Designing a minibinder against NifT

The binder covers a patch of Azotobacter vinelandii NifT made of strands, adjoining loops and a short helical turn, where nonpolar side chains lie among charges of both signs. It has 80 residues and meets this surface with helices 1 and 3. All structures and outcomes here come from computational predictions of the interface, not from measurements.

Target sequence: MPSVMIRRNDEGQLTFYIAKKDQEEIVVSLEHDSPELWGGEVTLGDGSTYFIEPIPQPKLPITVRAKRAGEA

Starting binder: SAERRRRRRRRRLRRILVRLFRAFMQQNSGASKQELEQMIEPFVLNFLRRNGGGISRSEREDLKMAFELVLKDEVDDYFQ

Predicted starting complex, target first:
């Protein structure tokens, strides 16, 4: 379960940095994206999917553990 | 773009950081996992002080957060 940093880039896009791989992707969809609940299934620009535990919407950047949901 | 330059810089600095930290762990072969984990933040701060010239405060804060994760993974791998 890799550790990731999630931030907004200068263009306002949500990004997903996988530290172990030195891989940064744009988040193309996020299951929950509201002030009350943020996270869940994350789909990245390369087609891969991760899961992050849903939490109340945090201030970015944050670090979280992410689980690879399967093949893209 | 500014984002491509940030990514290239992070990639270059990450490579150097990991090489230096691996050498540091070998020089401190008696340290426990917990001791090495406690050394991560000061190691990253010192690294950025020496190698982060000309980088904005915002980018330095992002690099610090990313690099602490990178070194945490290095410690975990070392003690596997």
């Amino acid at each position: 379960m890799p550790s990731v940093m999630i931030r907004r880039n200068d263009e306002g896009q949500l990004t997903f940095y996988i530290a172990k791989k030195d891989q940064e992707e744009i988040v193309v969809s996020l299951e929950h994206d509201s002030p009350e609940l943020w996270g869940g299934e994350v789909t990245l620009g390369d087609g891969s999917t991760y899961f992050i535990e849903p939490i109340p919407q945090p201030k970015l950047p944050i670090t979280v553990r992410a689980k690879r949901a399967g093949e893209a | 773009s500014a984002e491509r330059r940030r990514r290239r810089r992070r990639r270059r600095l990450r490579r150097i950081l990991v090489r230096l930290f691996r050498a540091f762990m070998q020089q401190n072969s008696g340290a426990s996992k917990q001791e090495l984990e406690q050394m991560i933040e000061p190691f990253v701060l010192n690294f950025l002080r020496r190698n982060g010239g000309g980088i904005s405060r915002s980018e330095r804060e992002d690099l610090k957060m990313a690099f602490e994760l990178v070194l945490k993974d290095e410690v975990d791998d070392y003690f596997q």

1. What does D62I do in binder helix 3, where Asp62 only grazes target Met5, Arg7 and Pro61? Prediction: The substitution is harmless but brings no gain, so the starting design stays. Ile62 rests against target Arg7, while binder Glu3 loses its hold on target Arg7, Asn9 and Asp10, possibly cancelling any benefit.

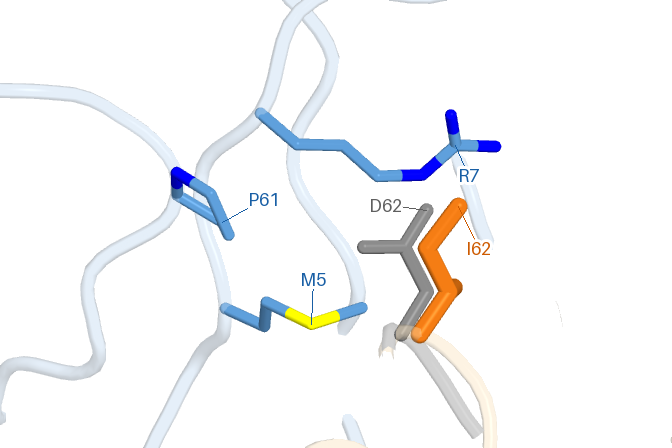
D62I beside target Met5, Arg7 and Pro61, with the old side chain gray, the new one orange and target residues blue. Here and below, any dashes link polar atoms that lie close in one sampled model; the discussion ignores those that don't recur across predictions.

2. Binder Arg7, in helix 1, lies against target Glu24. How does R7K fare? Prediction: Binding is expected to stay about the same, and the variant is not kept. Lysine hardly reaches Glu24, but it preserves the positive charge, and a new salt bridge from binder Arg6 to that glutamate may compensate.

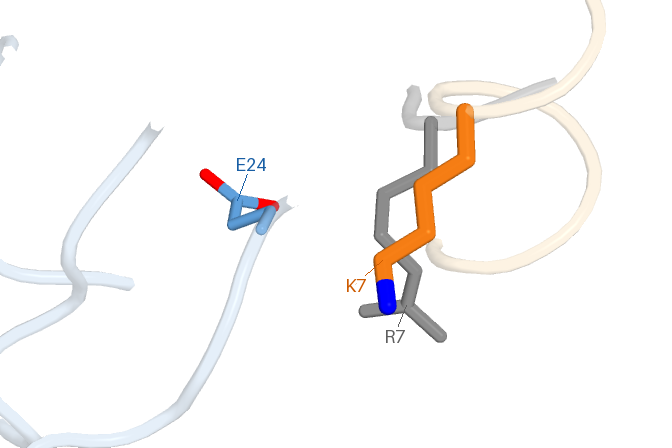
R7K beside target Glu24.

3. Binder Arg7 touches target Glu24, while in helix 3 Met65 nestles among target Met5, Pro61, Ile62 and Thr63, and Asp77 pairs with target Lys20. What follows from R7A/M65R/D77E? Prediction: The combination is very harmful and is dropped. The binder can no longer be placed reliably. Forcing a charge into methionine's largely nonpolar site is a plausible cause, though the other substitutions may contribute.

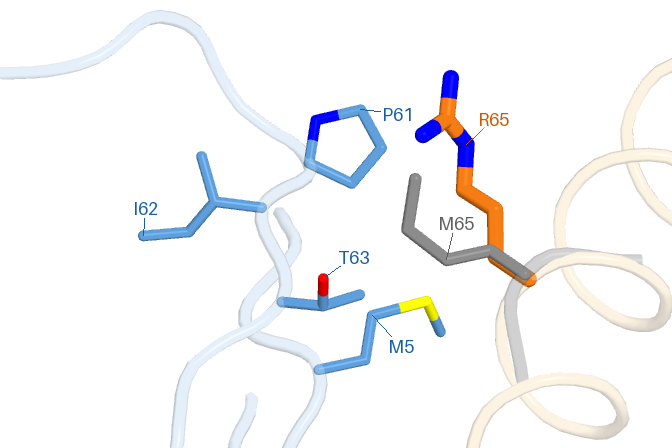
M65R among target Met5, Pro61, Ile62 and Thr63.

4. In binder helix 1, Ala2 brushes target Asp10 and Arg15 makes no lasting contact. What about A2R/R15P? Prediction: This variant is expected to bind more tightly and becomes the best design so far. Arg2 forms a salt bridge with Asp10, binder Asp62 gains one with target Arg7, and Pro15 stays off the interface. Charge pairing may explain the gain, but proline can bend a helix, and neither substitution is tested alone.

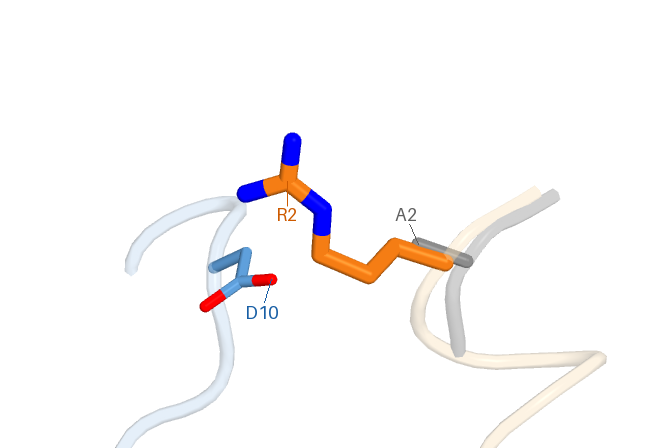
A2R beside target Asp10.

5. Binder Arg6 sits near target Arg7, and binder Arg7 skims target Glu24. Binder Arg10 lies on target Tyr17 and forms salt bridges with Asp22 and Glu24. What does R6S/R7K/R10W do? Prediction: Much weaker binding is expected, with no dependable placement, and the variant is discarded. Since R7K alone was harmless earlier, suspicion falls on the other substitutions, especially a bulky tryptophan that cannot replace Arg10's charge pairing.

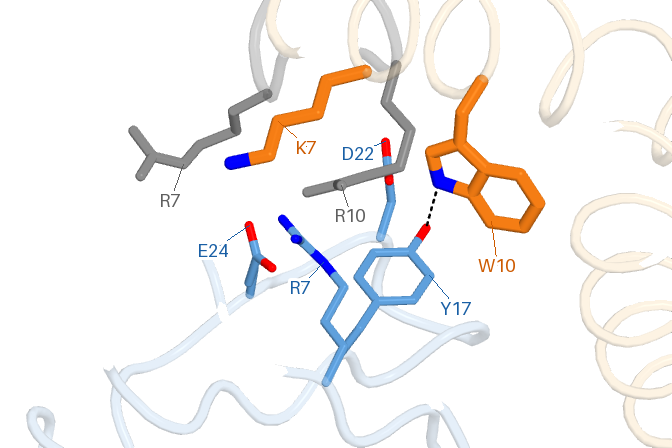
R10W and R7K with target Arg7, Tyr17, Asp22 and Glu24.

6. Binder Asp62 now touches target Met5 and pairs with target Arg7. What is the effect of D62N? Prediction: Removing the charge is harmless, though it earns no place in the design. The similarly sized asparagine only brushes target Met5, Arg7 and Pro61, suggesting that the salt bridge here adds little.

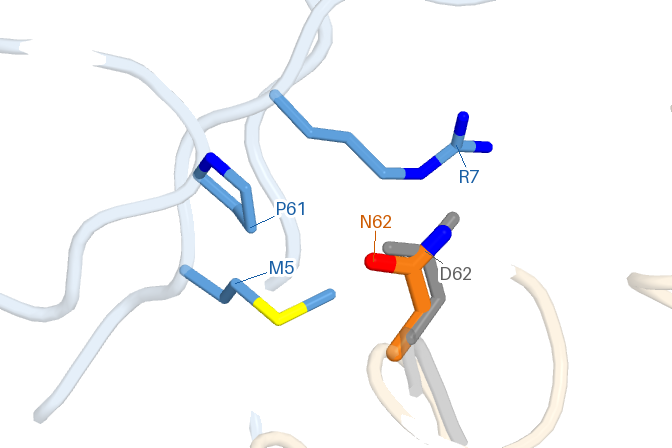
D62N near target Met5, Arg7 and Pro61.

7. Binder Arg10 engages target Tyr17, Asp22 and Glu24, while binder Arg14 touches Asp22 and hydrogen-bonds to the target backbone at Ala19 and Lys20. How does R10Y/R14N compare? Prediction: The pair is harmful and is left behind. The binder shifts, Tyr10 takes over those backbone bonds, and Asn14 loses steady contact. Salt bridges from binder positions 2, 3 and 10 disappear, which probably outweighs the new contacts.

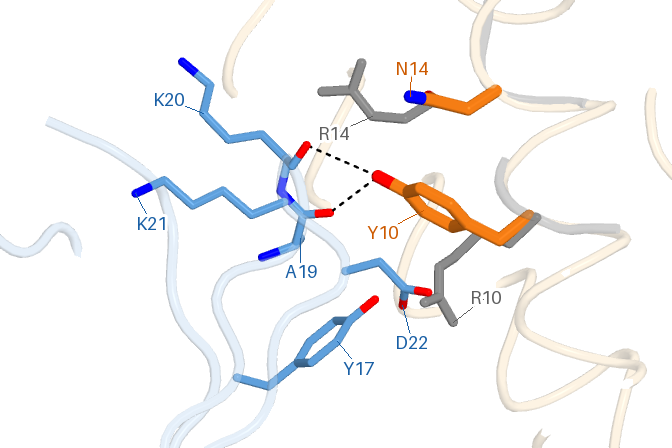
R10Y/R14N with target Tyr17, Ala19, Lys20, Lys21 and Asp22, the old binder overlaid on the new pose.

8. With A2R/R15P in place and binder Asp62 contacting target Met5 and Arg7, what does D62I do? Prediction: Here it is helpful, and it joins the best design so far. Ile62 leans on target Arg7, binder Leu69 reaches target Met5, and binder Asp73 bonds to the backbone of target Lys20. Isoleucine may suit the nonpolar stem of arginine. Unlike in variant 1, binder Glu3 keeps its contacts, which could explain the different outcome.

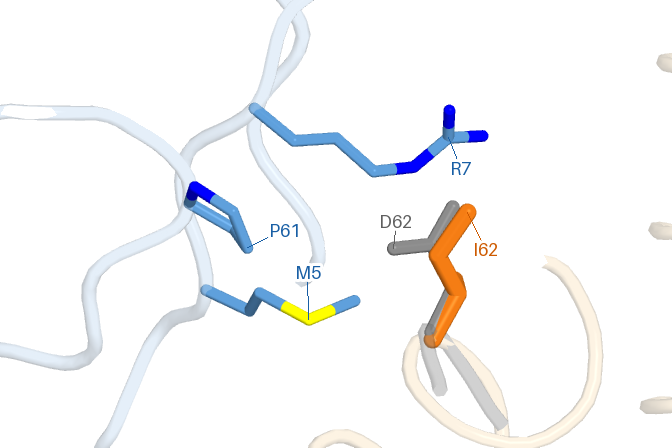
D62I near target Met5, Arg7 and Pro61.

9. Binder Arg6 pairs with target Asp10 close to target Arg7. In helix 3, Ala66 touches target Tyr17 and Lys72 has no steady partner. What comes of R6I/A66Q/K72E? Prediction: Together they are neutral and are not adopted. Gln66 lies against target Met5 and Tyr17 and hydrogen-bonds to Glu24, and binder Asp73 gains target Ser3 and Arg65. Losing Arg6's salt bridge and some backbone hydrogen bonds may offset this.

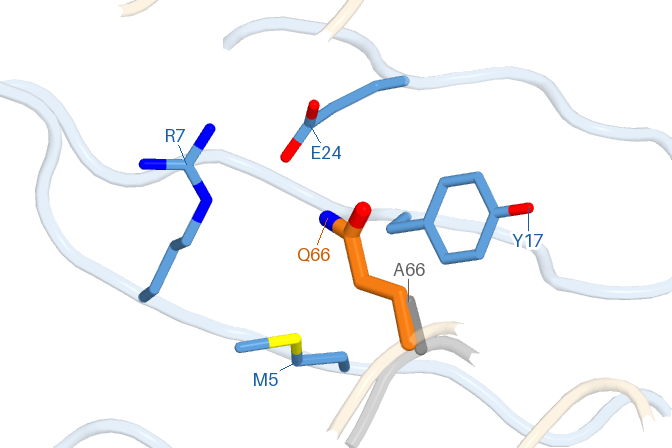
A66Q with target Met5, Arg7, Tyr17 and Glu24.

10. Binder Ile62 rests on target Arg7, and Val70, further along helix 3, on target Ala19. What happens with I62E/V70T? Prediction: The variant is modelled to bind more weakly and is set aside. Glu62 makes a salt bridge with Arg7, but Thr70 scarcely meets Ala19, and binder Asp73 loses its backbone bond. Nonpolar contact seems to matter more than the added charge pair, although either substitution could be responsible.

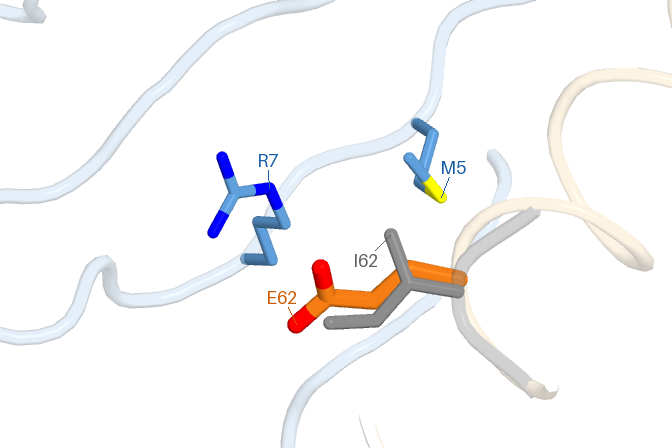
I62E beside target Met5 and Arg7.

11. Binder Asp77, late in helix 3, forms a salt bridge with target Lys20. How does D77S fare? Prediction: It is harmful, so aspartate stays. The short, uncharged serine finds no steady partner, which suggests that this charge pair does contribute.

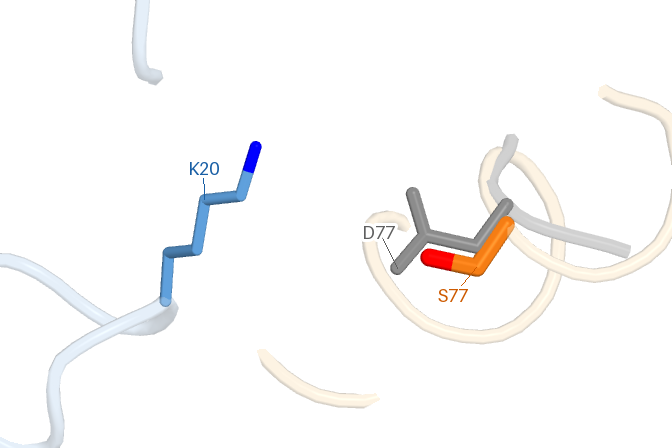
D77S beside target Lys20.

12. Binder Ile55 sits in a loop without lasting target contact, Val70 touches target Ala19, and Asp73 bonds to the backbone of target Lys20. What about I55V/V70I/D73N? Prediction: The set is slightly harmful and is not retained. Val55 remains uninvolved, Ile70 only grazes target Tyr17 and Ala19, and Asn73 loses the hydrogen bond. A looser fit along helix 3 may be the reason.

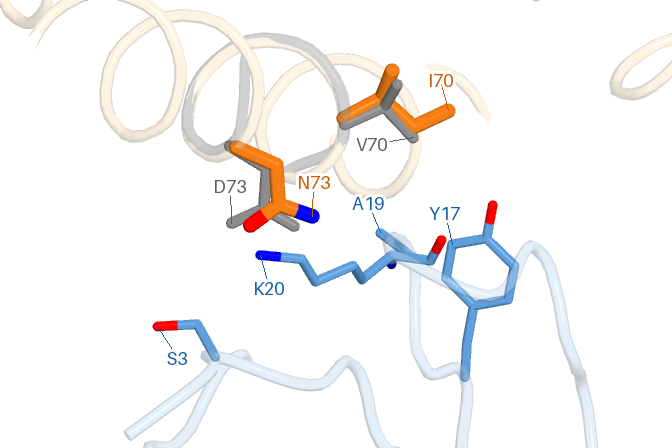
D73N and V70I with target Ser3, Tyr17, Ala19 and Lys20.

13. In binder helix 3, Ala66 touches target Tyr17 and Lys72 lacks a partner, while Leu69 spans target Ser3, Val4, Met5, Ala19 and Thr63. What does A66Q/L69A/K72E do? Prediction: Tighter binding is expected, and all three are carried forward. Ala69 makes only faint contact, but Gln66 covers target Met5 and Tyr17, binder Val70 reaches Tyr17, and binder Glu72 and Asp73 hydrogen-bond to target Ser3. The smaller residue may let its neighbours settle closer. Variant 9 shares A66Q/K72E but also carries R6I, so it does not isolate L69A.

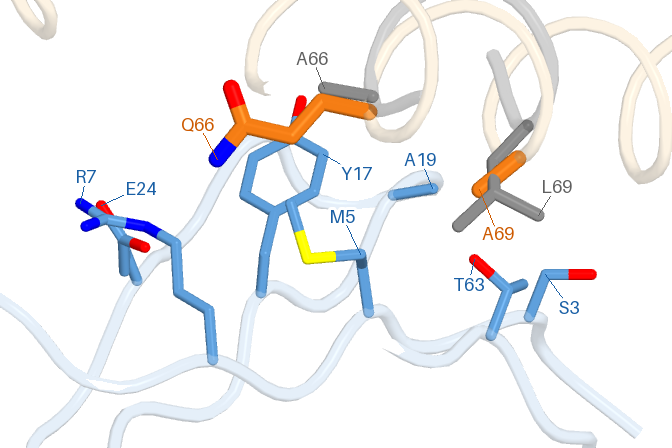
L69A and A66Q with target Ser3, Met5, Arg7, Tyr17, Ala19, Glu24 and Thr63.

14. Binder Arg11, in helix 1, skims target Asp22, and binder Ile62 leans on target Arg7. Binder Asp73 now touches target Pro2 and Lys20, hydrogen-bonds to Ser3 and pairs with Arg65. What follows from R11K/I62Y/D73T? Prediction: The variant is very harmful and is dropped. Lys11 gains a salt bridge to target Asp22 and Tyr62 a hydrogen bond to target Arg7, but Thr73 keeps only the Lys20 contact. Losing the aspartate's polar network is a likely cause, though it is not tested separately.

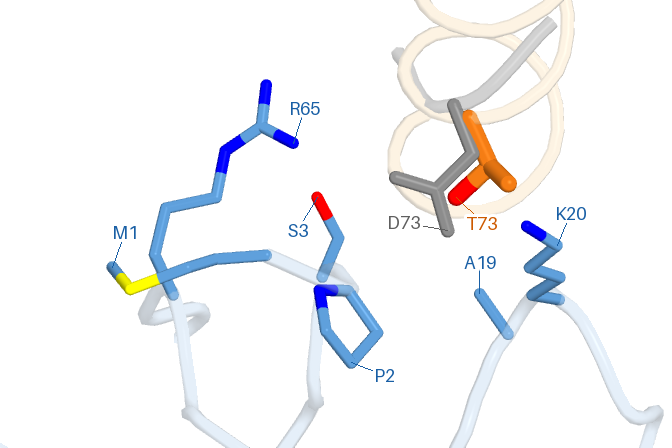
D73T with target Met1, Pro2, Ser3, Ala19, Lys20 and Arg65.

The best design overall is variant 13, which carries A2R/R15P/D62I/A66Q/L69A/K72E and is predicted to bind much more tightly than the starting design.

Final binder: SRERRRRRRRRRLRPILVRLFRAFMQQNSGASKQELEQMIEPFVLNFLRRNGGGISRSEREILKMQFEAVLEDEVDDYFQ

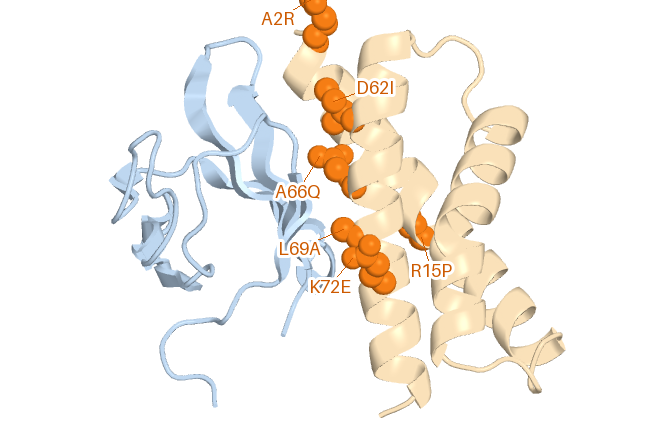
The final complex, with the target pale blue, the binder pale orange and side chains that differ from the start as orange spheres.

The predictions favor a binder that combines charge pairing with a snug, uncharged centre. On helix 1, that means Arg10 facing target Tyr17, Asp22 and Glu24, Arg14 bonding to the target backbone at Ala19 and Lys20, and Glu3 pairing with target Arg7. On helix 3, Ile62, Met65, Gln66 and Val70 cover the surface around target Met5, Arg7, Tyr17 and Ala19, and position 69 can be small in that company. The binder's acidic Glu72, Asp73, Asp76 and Asp77 then meet target Ser3, Arg65 and Lys20. The predictions argue against removing the charge at binder position 77. Less certainly, because these substitutions come in combinations, they also disfavor replacing binder Arg10, Arg14, Val70 or Asp73, or putting a positive charge in place of Met65.